User: The target is a PqqD family protein from Eubacteriales: MKIKDGFIYRQVAGQHVVIPVGENIADFNGIVNLNETAAFMWLKLQEGSSQEQLVAALQNEFDVDAQQALQDVAAFVQDLRELKAIADE

The starting nanobody is: QVQLVESGGGLVQPGGSLRLSCVDSRSISRIYGMNWYRQAPGKERELVAALNSDGDTDYADSVKGRFTISRDNAKNTVYLQMRDLKPEDTAVYYCNLVDEGQISPSPWGQGTQVTVSS

A model of the two together, with the target as the first chain:
């Protein structure tokens, strides 16, 4: 799984934002705000990651158990698919 | 389903003041952040002011000292107080919500027009 090209990540006033640009504007013309754990996962997915790798990374960085990490990753990936932000691999 | 309504724009002379409002009728019980963007004719949208859920603020260099972002939680309203307005501040102003969830999409609204004419 990897983030599609055409999204700009920025951090402003402690806020994590992602802005679709180019052709991705056709799918969503606005701004996407991410919380702290979502921003961490976004940056991992920019490099490419499996779901299992993302769960492990979340547990290493945050104080969450495996069940919570799995649920958070699954929900985040689903949200990104609805935004059409993930390239399937 | 974000429903943000910008208002308070208008025509003012240079050196004048305006206060813009951004109302979110659906988020009465949550702490959230809000951003103001603007888009001048022929230019890209730019961040003007940011307010996070903890009350921290940030401003574009071009407006620092002249613009103040603030929030009235009782009214579910975020304000952008603009002072010492300049012709360069002429733009459509948009607000944008930052929710506490993992992902908070905020579509662009219609905005409110600010015109500073010399």
């Amino acid at each position: 799984m990897k983030i599609k090209d055409g999204f700009i990540y920025r951090q402003v006033a402690g806020q994590h934002v992602v802005i679709p640009v180019g052709e991705n504007i056709a799918d969503f013309n606005g701004i996407v705000n991410l919380n702290e754990t979502a921003a961490f996962m976004w940056l991992k997915l920019q490099e490419g990651s499996s779901q299992e790798q993302l769960v492990a990374a979340l547990q290493n960085e945050f104080d969450v158990d495996a069940q919570q990490a799995l649920q958070d990753v699954a929900a985040f990936v689903q949200d990104l698919r609805e935004l059409k932000a993930i390239a399937d691999e | 389903q974000v429903q943000l309504v910008e208002s308070g724009g208008g025509l003012v002379q240079p050196g004048g003041s305006l206060r813009l409002s951004c109302v979110d009728s659906r988020s009465i019980s949550r702490i959230y952040g809000m951003n103001w963007y603007r888009q001048a004719p022929g230019k890209e949208r730019e961040l003007v002011a940011a307010l996070n859920s903890d009350g921290d603020t940030d401003y574009a260099d071009s407006v620092k000292g002249r613009f103040t972002i603030s929030r009235d939680n009782a009214k579910n309203t975020v304000y952008l107080q603009m002072r010492d307005l300049k012709p360069e501040d002429t733009a459509v102003y948009y607000c944008n919500l930052v929710d506490e969830g993992q992902i908070s999409p905020s579509p662009w609204g219609q905005g409110t027009q600010v015109t500073v004419s010399s």

Where do they meet?

Expert: The binder's CDR3 runs along target Ile31 to Asn35, making backbone hydrogen bonds and setting its Ile103 against a helix. CDR1 and CDR2 reach target Ala13 and Gln15. All structures and binding outcomes here are computed, not measured. Numbering is sequential along each chain. Swaps are always in the binder, and each round is compared with the reference, the best design so far.

User: Does p.Gly33Ile/p.Asn35Tyr/p.Asn96Thr/p.Ser106Leu improve binding?

Expert: No, predicted binding is worse. In the reference, binder Asn35 hydrogen-bonds to target Gln15, while Asn96 and Ser106 engage target Ile31. The variant has no reliable pose, and no single swap can be blamed.

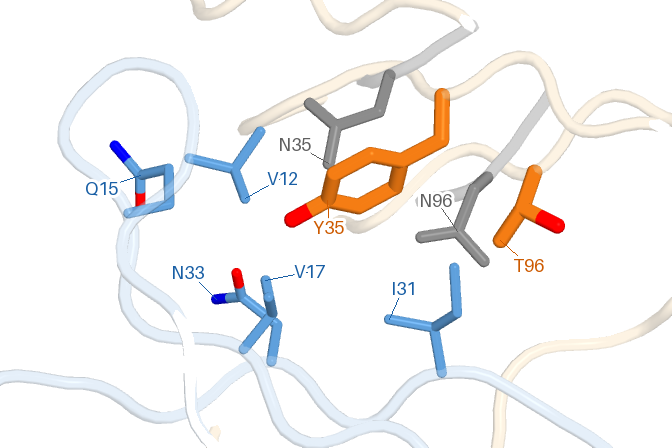
p.Asn35Tyr/p.Asn96Thr near target Gln15 and Ile31, with old side chains gray, new ones orange and target residues blue. Only one of the repeated predictions is pictured each time, with dashes for its possible hydrogen bonds; the discussion ignores those that don't recur across predictions.

User: Is p.Pro107Phe tolerated without loss of affinity?

Expert: No, predicted affinity falls sharply, and the placement becomes uncertain. Binder Pro107 rests against target Phe28. Proline also restricts the backbone, which may help shape this end of CDR3.

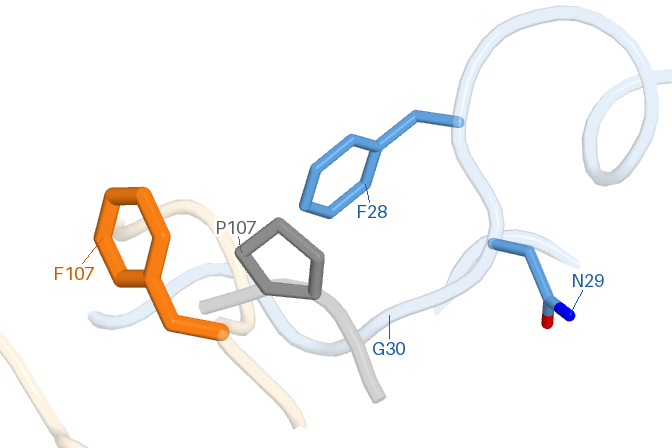
p.Pro107Phe overlaid on the earlier pose, near target Phe28 and Asn29.

User: Tell me whether p.Asn96Ile/p.Gly101Pro/p.Ser104Asp improves affinity.

Expert: No, computed affinity drops, with no dependable pose. Binder Ser104 normally pairs with target Asn33 through its backbone. A charge there, or a rigid proline at 101, could disturb that pairing, but Asn96 changes too.

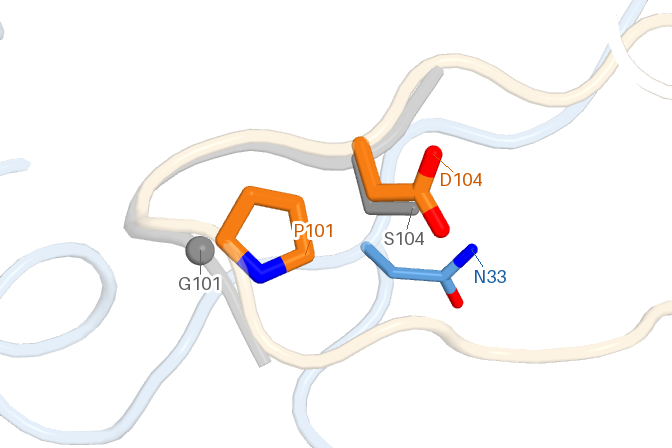
p.Ser104Asp/p.Gly101Pro near target Asn33.

User: I need a binder at least as good as the reference. Does p.Pro107Gln clear that bar?

Expert: No, it is predicted to fall short, and its position is unresolved. Both aromatic and polar replacements lose ground beside target Phe28, suggesting that proline's shape matters.

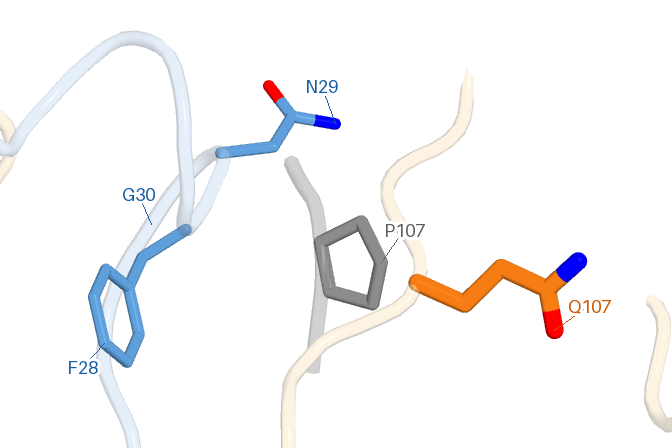
p.Pro107Gln near target Phe28, Asn29 and Gly30.

User: Does p.Leu51Phe/p.Asn52Ile/p.Asp58Ile/p.Glu100Asp improve binding?

Expert: No, modelled binding is much worse, without a credible pose. In the reference, binder Leu51's backbone bonds to target Gln15, and Asp58 touches target Ala13. Stripping two polar side chains from CDR2 may be costly.

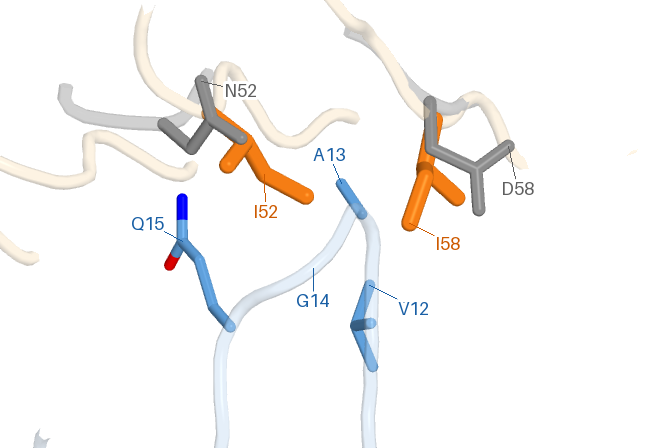
p.Asn52Ile/p.Asp58Ile overlaid on the earlier pose, near target Ala13 and Gln15.

User: Is p.Asn35Leu/p.Asn52Ile/p.Asp58Leu tolerated?

Expert: No, much of the predicted affinity is lost, and no clear pose emerges. Three polar residues facing target Ala13 and Gln15 turn hydrophobic, and leucine cannot supply the side-chain hydrogen bond that binder Asn35 offers.

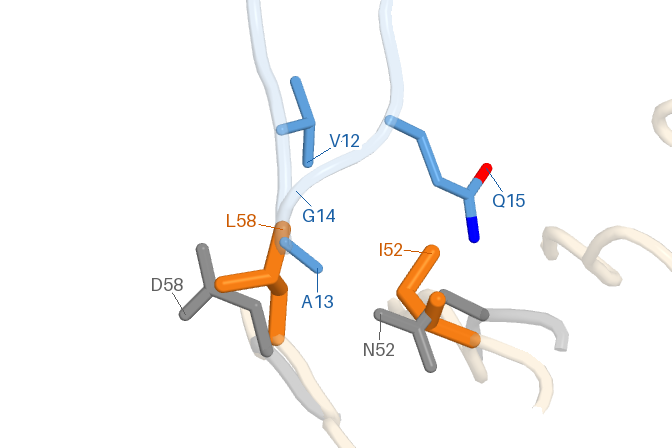
p.Asp58Leu/p.Asn52Ile overlaid on the earlier pose, near target Ala13 and Gln15.

User: Tell me whether p.Val98Asn/p.Ile103Thr/p.Pro105Ala/p.Ser106Asn raises affinity.

Expert: No, expected affinity drops, and the docking is uncertain. Binder Ile103 sits among target Leu34, Phe76, Asp79, Leu80 and Leu83, while Pro105 meets target Phe28. Smaller or more polar replacements plausibly suit this largely hydrophobic surface less well.

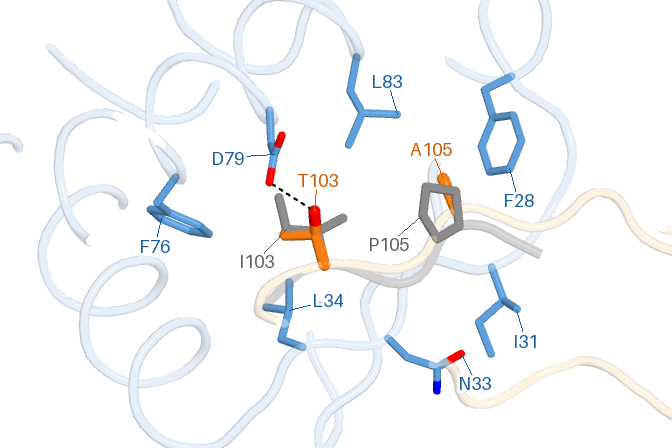
p.Ile103Thr/p.Pro105Ala near target Phe28, Leu34 and Phe76.

User: Does p.Asn52Asp/p.Ser104Arg/p.Pro105Leu at least match the reference?

Expert: No, it falls far short in the predictions and has no trustworthy pose. A long, charged arginine at binder 104 might disrupt the pairing with target Asn33, though its effect is not isolated.

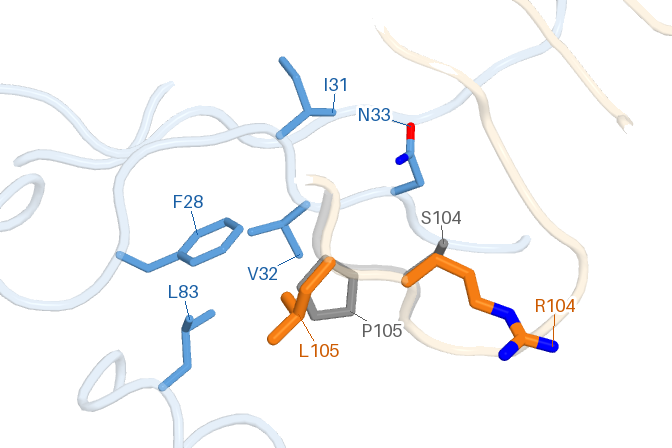
p.Pro105Leu/p.Ser104Arg near target Phe28 and Asn33.

User: Does p.Asp58Lys/p.Gly101Leu/p.Ser106Phe improve binding?

Expert: No, computed binding is far worse, and the arrangement is unclear. The swaps reverse a charge beside target Ala13, remove a flexible glycine and add bulk where binder Ser106 pairs with target Ile31. Any could contribute.

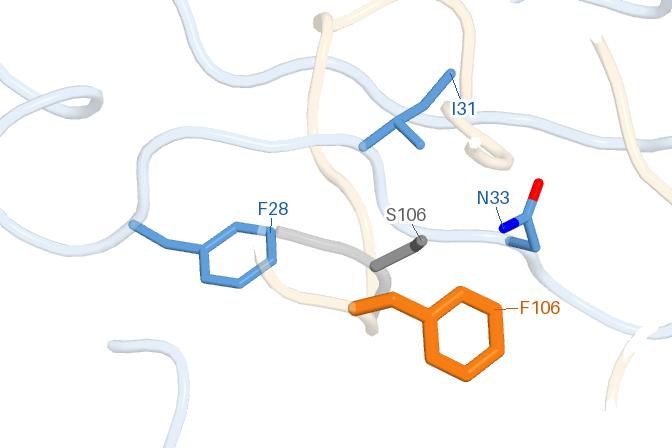
p.Ser106Phe overlaid on the earlier pose, near target Phe28 and Ile31.

User: Is p.Asn52Asp/p.Leu97Tyr/p.Val98Ile tolerated?

Expert: Yes, with predicted affinity about unchanged. Binder Asp52 and Ile98 now touch target Gln15, Ile98 keeps valine's contact with target Asn33, and Tyr97's backbone bonds to that asparagine. The added contacts bring no clear gain, so the reference stays.

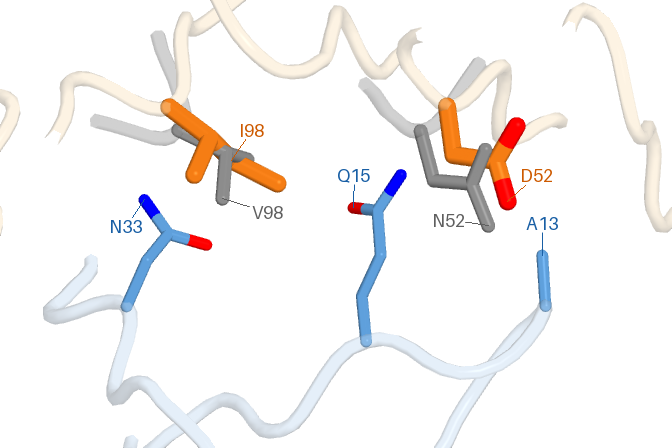
p.Val98Ile/p.Asn52Asp near target Ala13, Gln15 and Asn33.

User: Tell me whether p.Asp58Leu alone improves affinity.

Expert: No, modelled affinity drops steeply, leaving no reliable pose. This isolates binder Asp58, beside target Ala13. With the earlier isoleucine and lysine variants, it suggests a preference for an acidic side chain.

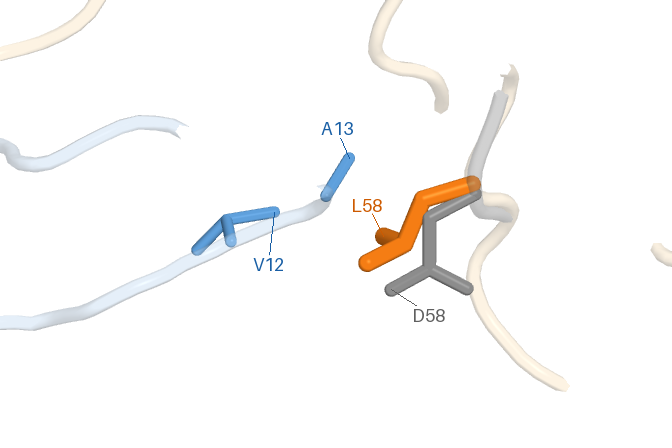
p.Asp58Leu overlaid on the earlier pose, near target Val12 and Ala13.

User: Does p.Asn96Leu clear the bar set by the reference?

Expert: No, it is predicted to be weaker, with uncertain placement. Binder Asn96 lies against target Ile31, so leucine might seem a natural fit. Yet variants with threonine or isoleucine also lose, hinting that asparagine's amide or shape matters.

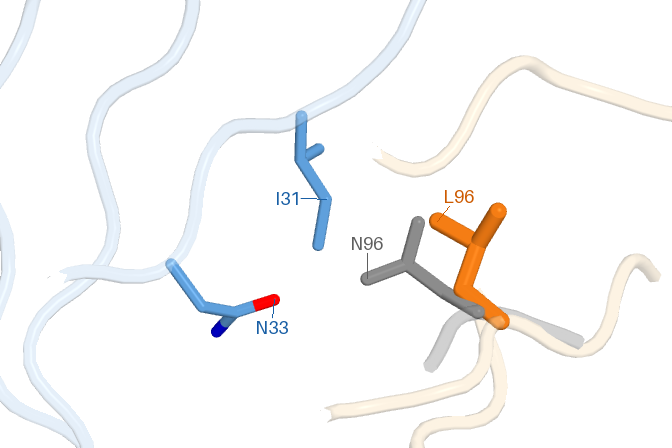
p.Asn96Leu near target Ile31 and Asn33.

User: Does p.Asp99Glu/p.Ile103Val/p.Pro105Phe improve binding?

Expert: Yes, predicted binding improves, and this becomes the reference. Binder Phe105 keeps proline's contact with target Phe28 and also reaches target Val32 and Leu83. Val103 retains target Leu34, Phe76 and Asp79 but gives up Leu80 and Leu83. The large ring may cover hydrophobic surface that the shorter valine leaves free. Binder Glu99 makes no lasting contact, and Ser104 loses one hydrogen bond to target Asn33.

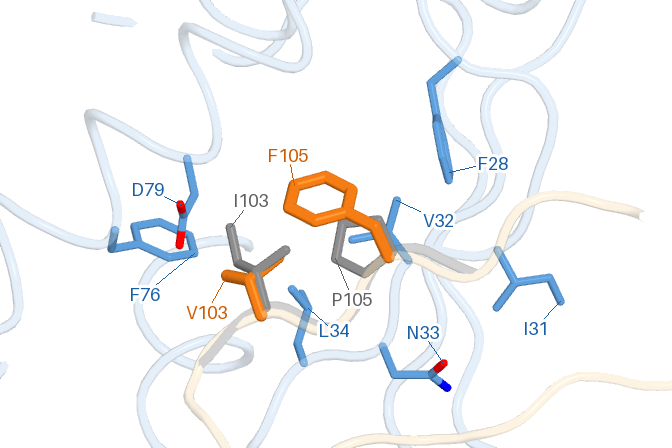
p.Ile103Val/p.Pro105Phe near target Phe28, Val32, Leu34 and Phe76.

User: Is p.Arg30Ser/p.Tyr32Ile/p.Val103Ile/p.Ser106Gly tolerated?

Expert: No, computed affinity is lower. Binder Ile103 gains target Val32 and Leu83 but loses Phe76, and binder Pro107 leaves target Phe28. Gly106 keeps the backbone bond to target Ile31, and neither CDR1 position makes steady contact. Crowding between Ile103 and Phe105 is one possibility, a looser loop another.

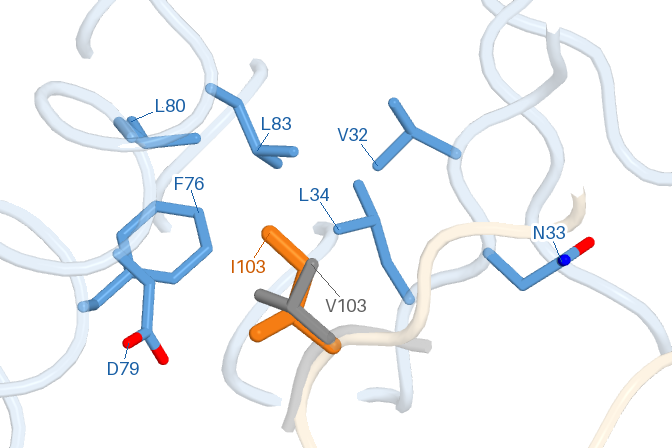
p.Val103Ile near target Val32, Leu34, Phe76 and Leu83.

User: Tell me whether p.Gln102Leu improves affinity.

Expert: No, expected affinity is steady, and the reference stays. Leucine keeps the backbone pairing with target Asn35. It loses glutamine's hydrogen bond to the backbone of target Asp72 but gains contact with target Thr37 and Ala38, apparently an even trade.

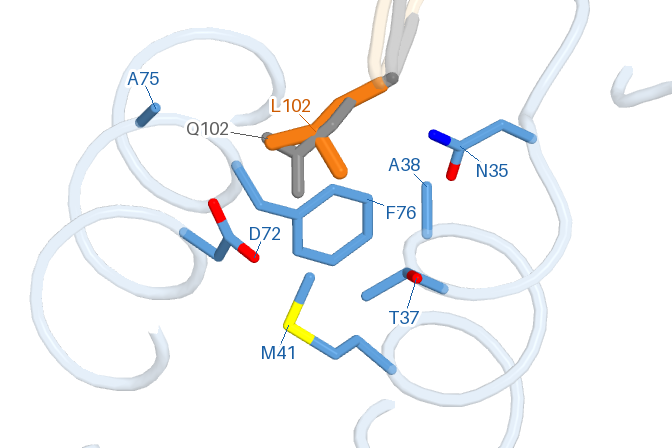
p.Gln102Leu near target Asn35, Thr37, Ala38 and Asp72.

User: Is p.Tyr32Val at least as good as the reference?

Expert: Yes, it is predicted to surpass it and is carried forward. Neither side chain at this CDR1 position steadily touches the target, so contacts do not explain the gain.

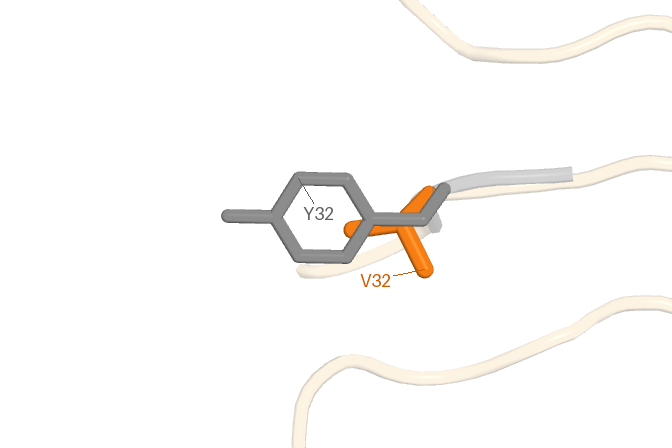
p.Tyr32Val, with no target residue close enough to be drawn.

User: Does p.Val98Ile/p.Gly101Pro/p.Phe105Lys improve binding?

Expert: No, modelled binding is much worse, with no convincing pose. Lysine brings a charge to where binder Phe105 meets target Phe28, Val32 and Leu83, and proline constrains the loop. Both are likelier causes than Ile98, which appears in an earlier neutral variant.

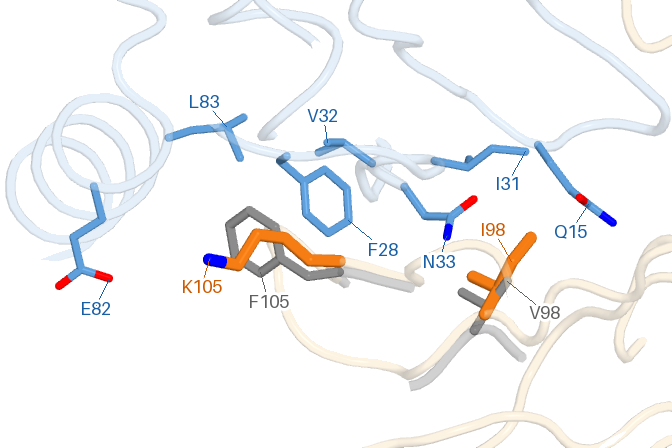
p.Phe105Lys/p.Val98Ile near target Phe28, Asn33 and Leu83.

User: Is p.Ile31Met/p.Gly33Leu/p.Asp58Glu/p.Val98Leu tolerated?

Expert: Yes, and predicted affinity even improves, making this the reference. Binder Glu58, longer than aspartate and still acidic, forms a salt bridge with target Arg10 and bonds to the backbone of target Ala13. Leu33 reaches target Val12 and Gln15, which glycine does not, and Leu98 adds target Ile31 to its contact with Asn33. Met31 makes no steady contact.

Elsewhere, binder Val32, Tyr37 and Asn52 gain contacts with target Gln15, Ile19 and Ala13, respectively. Binder Asn35 and Asn96 lose hydrogen bonds, and Glu44 loses its own bridge to target Arg10. The credit belongs to the set.

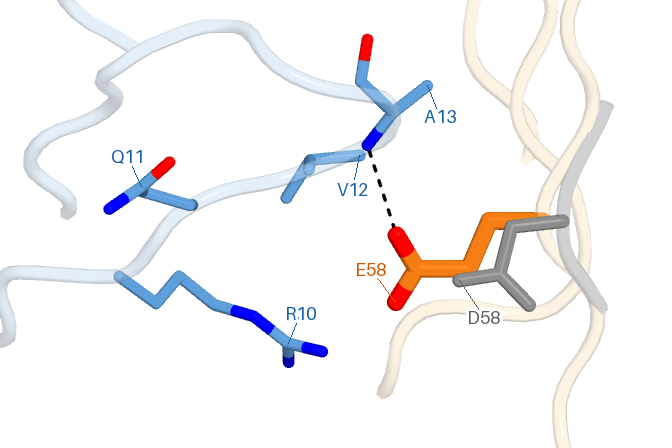
p.Asp58Glu near target Arg10 and Ala13, with the old binder overlaid on the new pose.

User: Tell me whether p.Gly101Asp/p.Val103Ala/p.Phe105Ile improves affinity.

Expert: No, computed affinity drops sharply. Binder Ala103 loses target Leu34 and Phe76, Ile105 loses target Asn29, and Asp101 only grazes target Asn33. Binder Gln102 also loses its hydrogen bonds to target Asn35 and Asp72. The smaller side chains probably underfill the hydrophobic patch, though replacing glycine may also distort the loop.

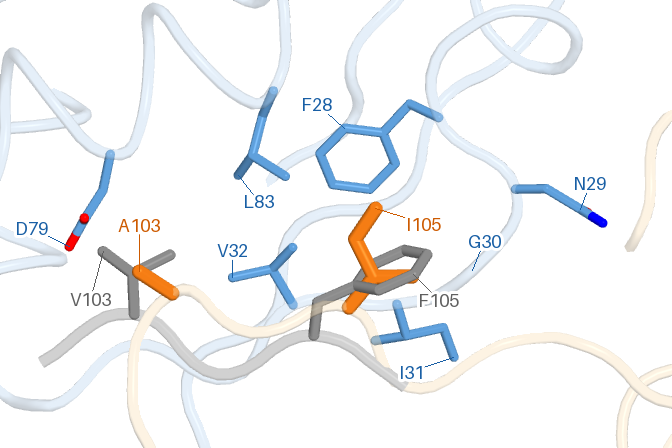
p.Phe105Ile/p.Val103Ala near target Phe28, Asp79 and Leu83.

User: Which design is best overall?

Expert: The one carrying p.Ile31Met/p.Tyr32Val/p.Gly33Leu/p.Asp58Glu/p.Val98Leu/p.Asp99Glu/p.Ile103Val/p.Pro105Phe. It is predicted to bind far better than the start, with moderate confidence in the interface.

Its sequence is: QVQLVESGGGLVQPGGSLRLSCVDSRSISRMVLMNWYRQAPGKERELVAALNSDGDTEYADSVKGRFTISRDNAKNTVYLQMRDLKPEDTAVYYCNLLEEGQVSFSPWGQGTQVTVSS

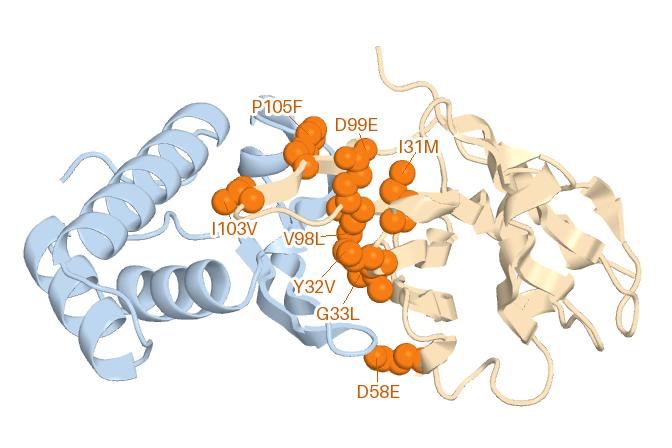
The final complex, with the target pale blue, the binder pale orange and side chains that differ from the start as orange spheres.

User: What does this target want from a binder?

Expert: The predictions favor backbone pairing from binder Gln102, Ser104, Ser106 and Trp108 to target Asn35, Asn33, Ile31 and Asn29, respectively. Beside that, they favor a medium hydrophobic side chain at binder 103 against target Leu34 and Phe76, and an aromatic one at 105 against target Phe28 and Leu83. Position 102 accepts glutamine or leucine.

On the other side, the best model places binder Leu33 against target Val12 and Gln15, Leu98 against target Ile31, and Glu58 at target Arg10, although these arrive together.

Single swaps argue against leucine at binder 58 or 96, and against replacing Pro107, even though it lacks a steady contact in the final model. Combined swaps suggest, less firmly, avoiding charge at 104 or 105, alanine or threonine at 103, and replacement of Gly101 or Ser106.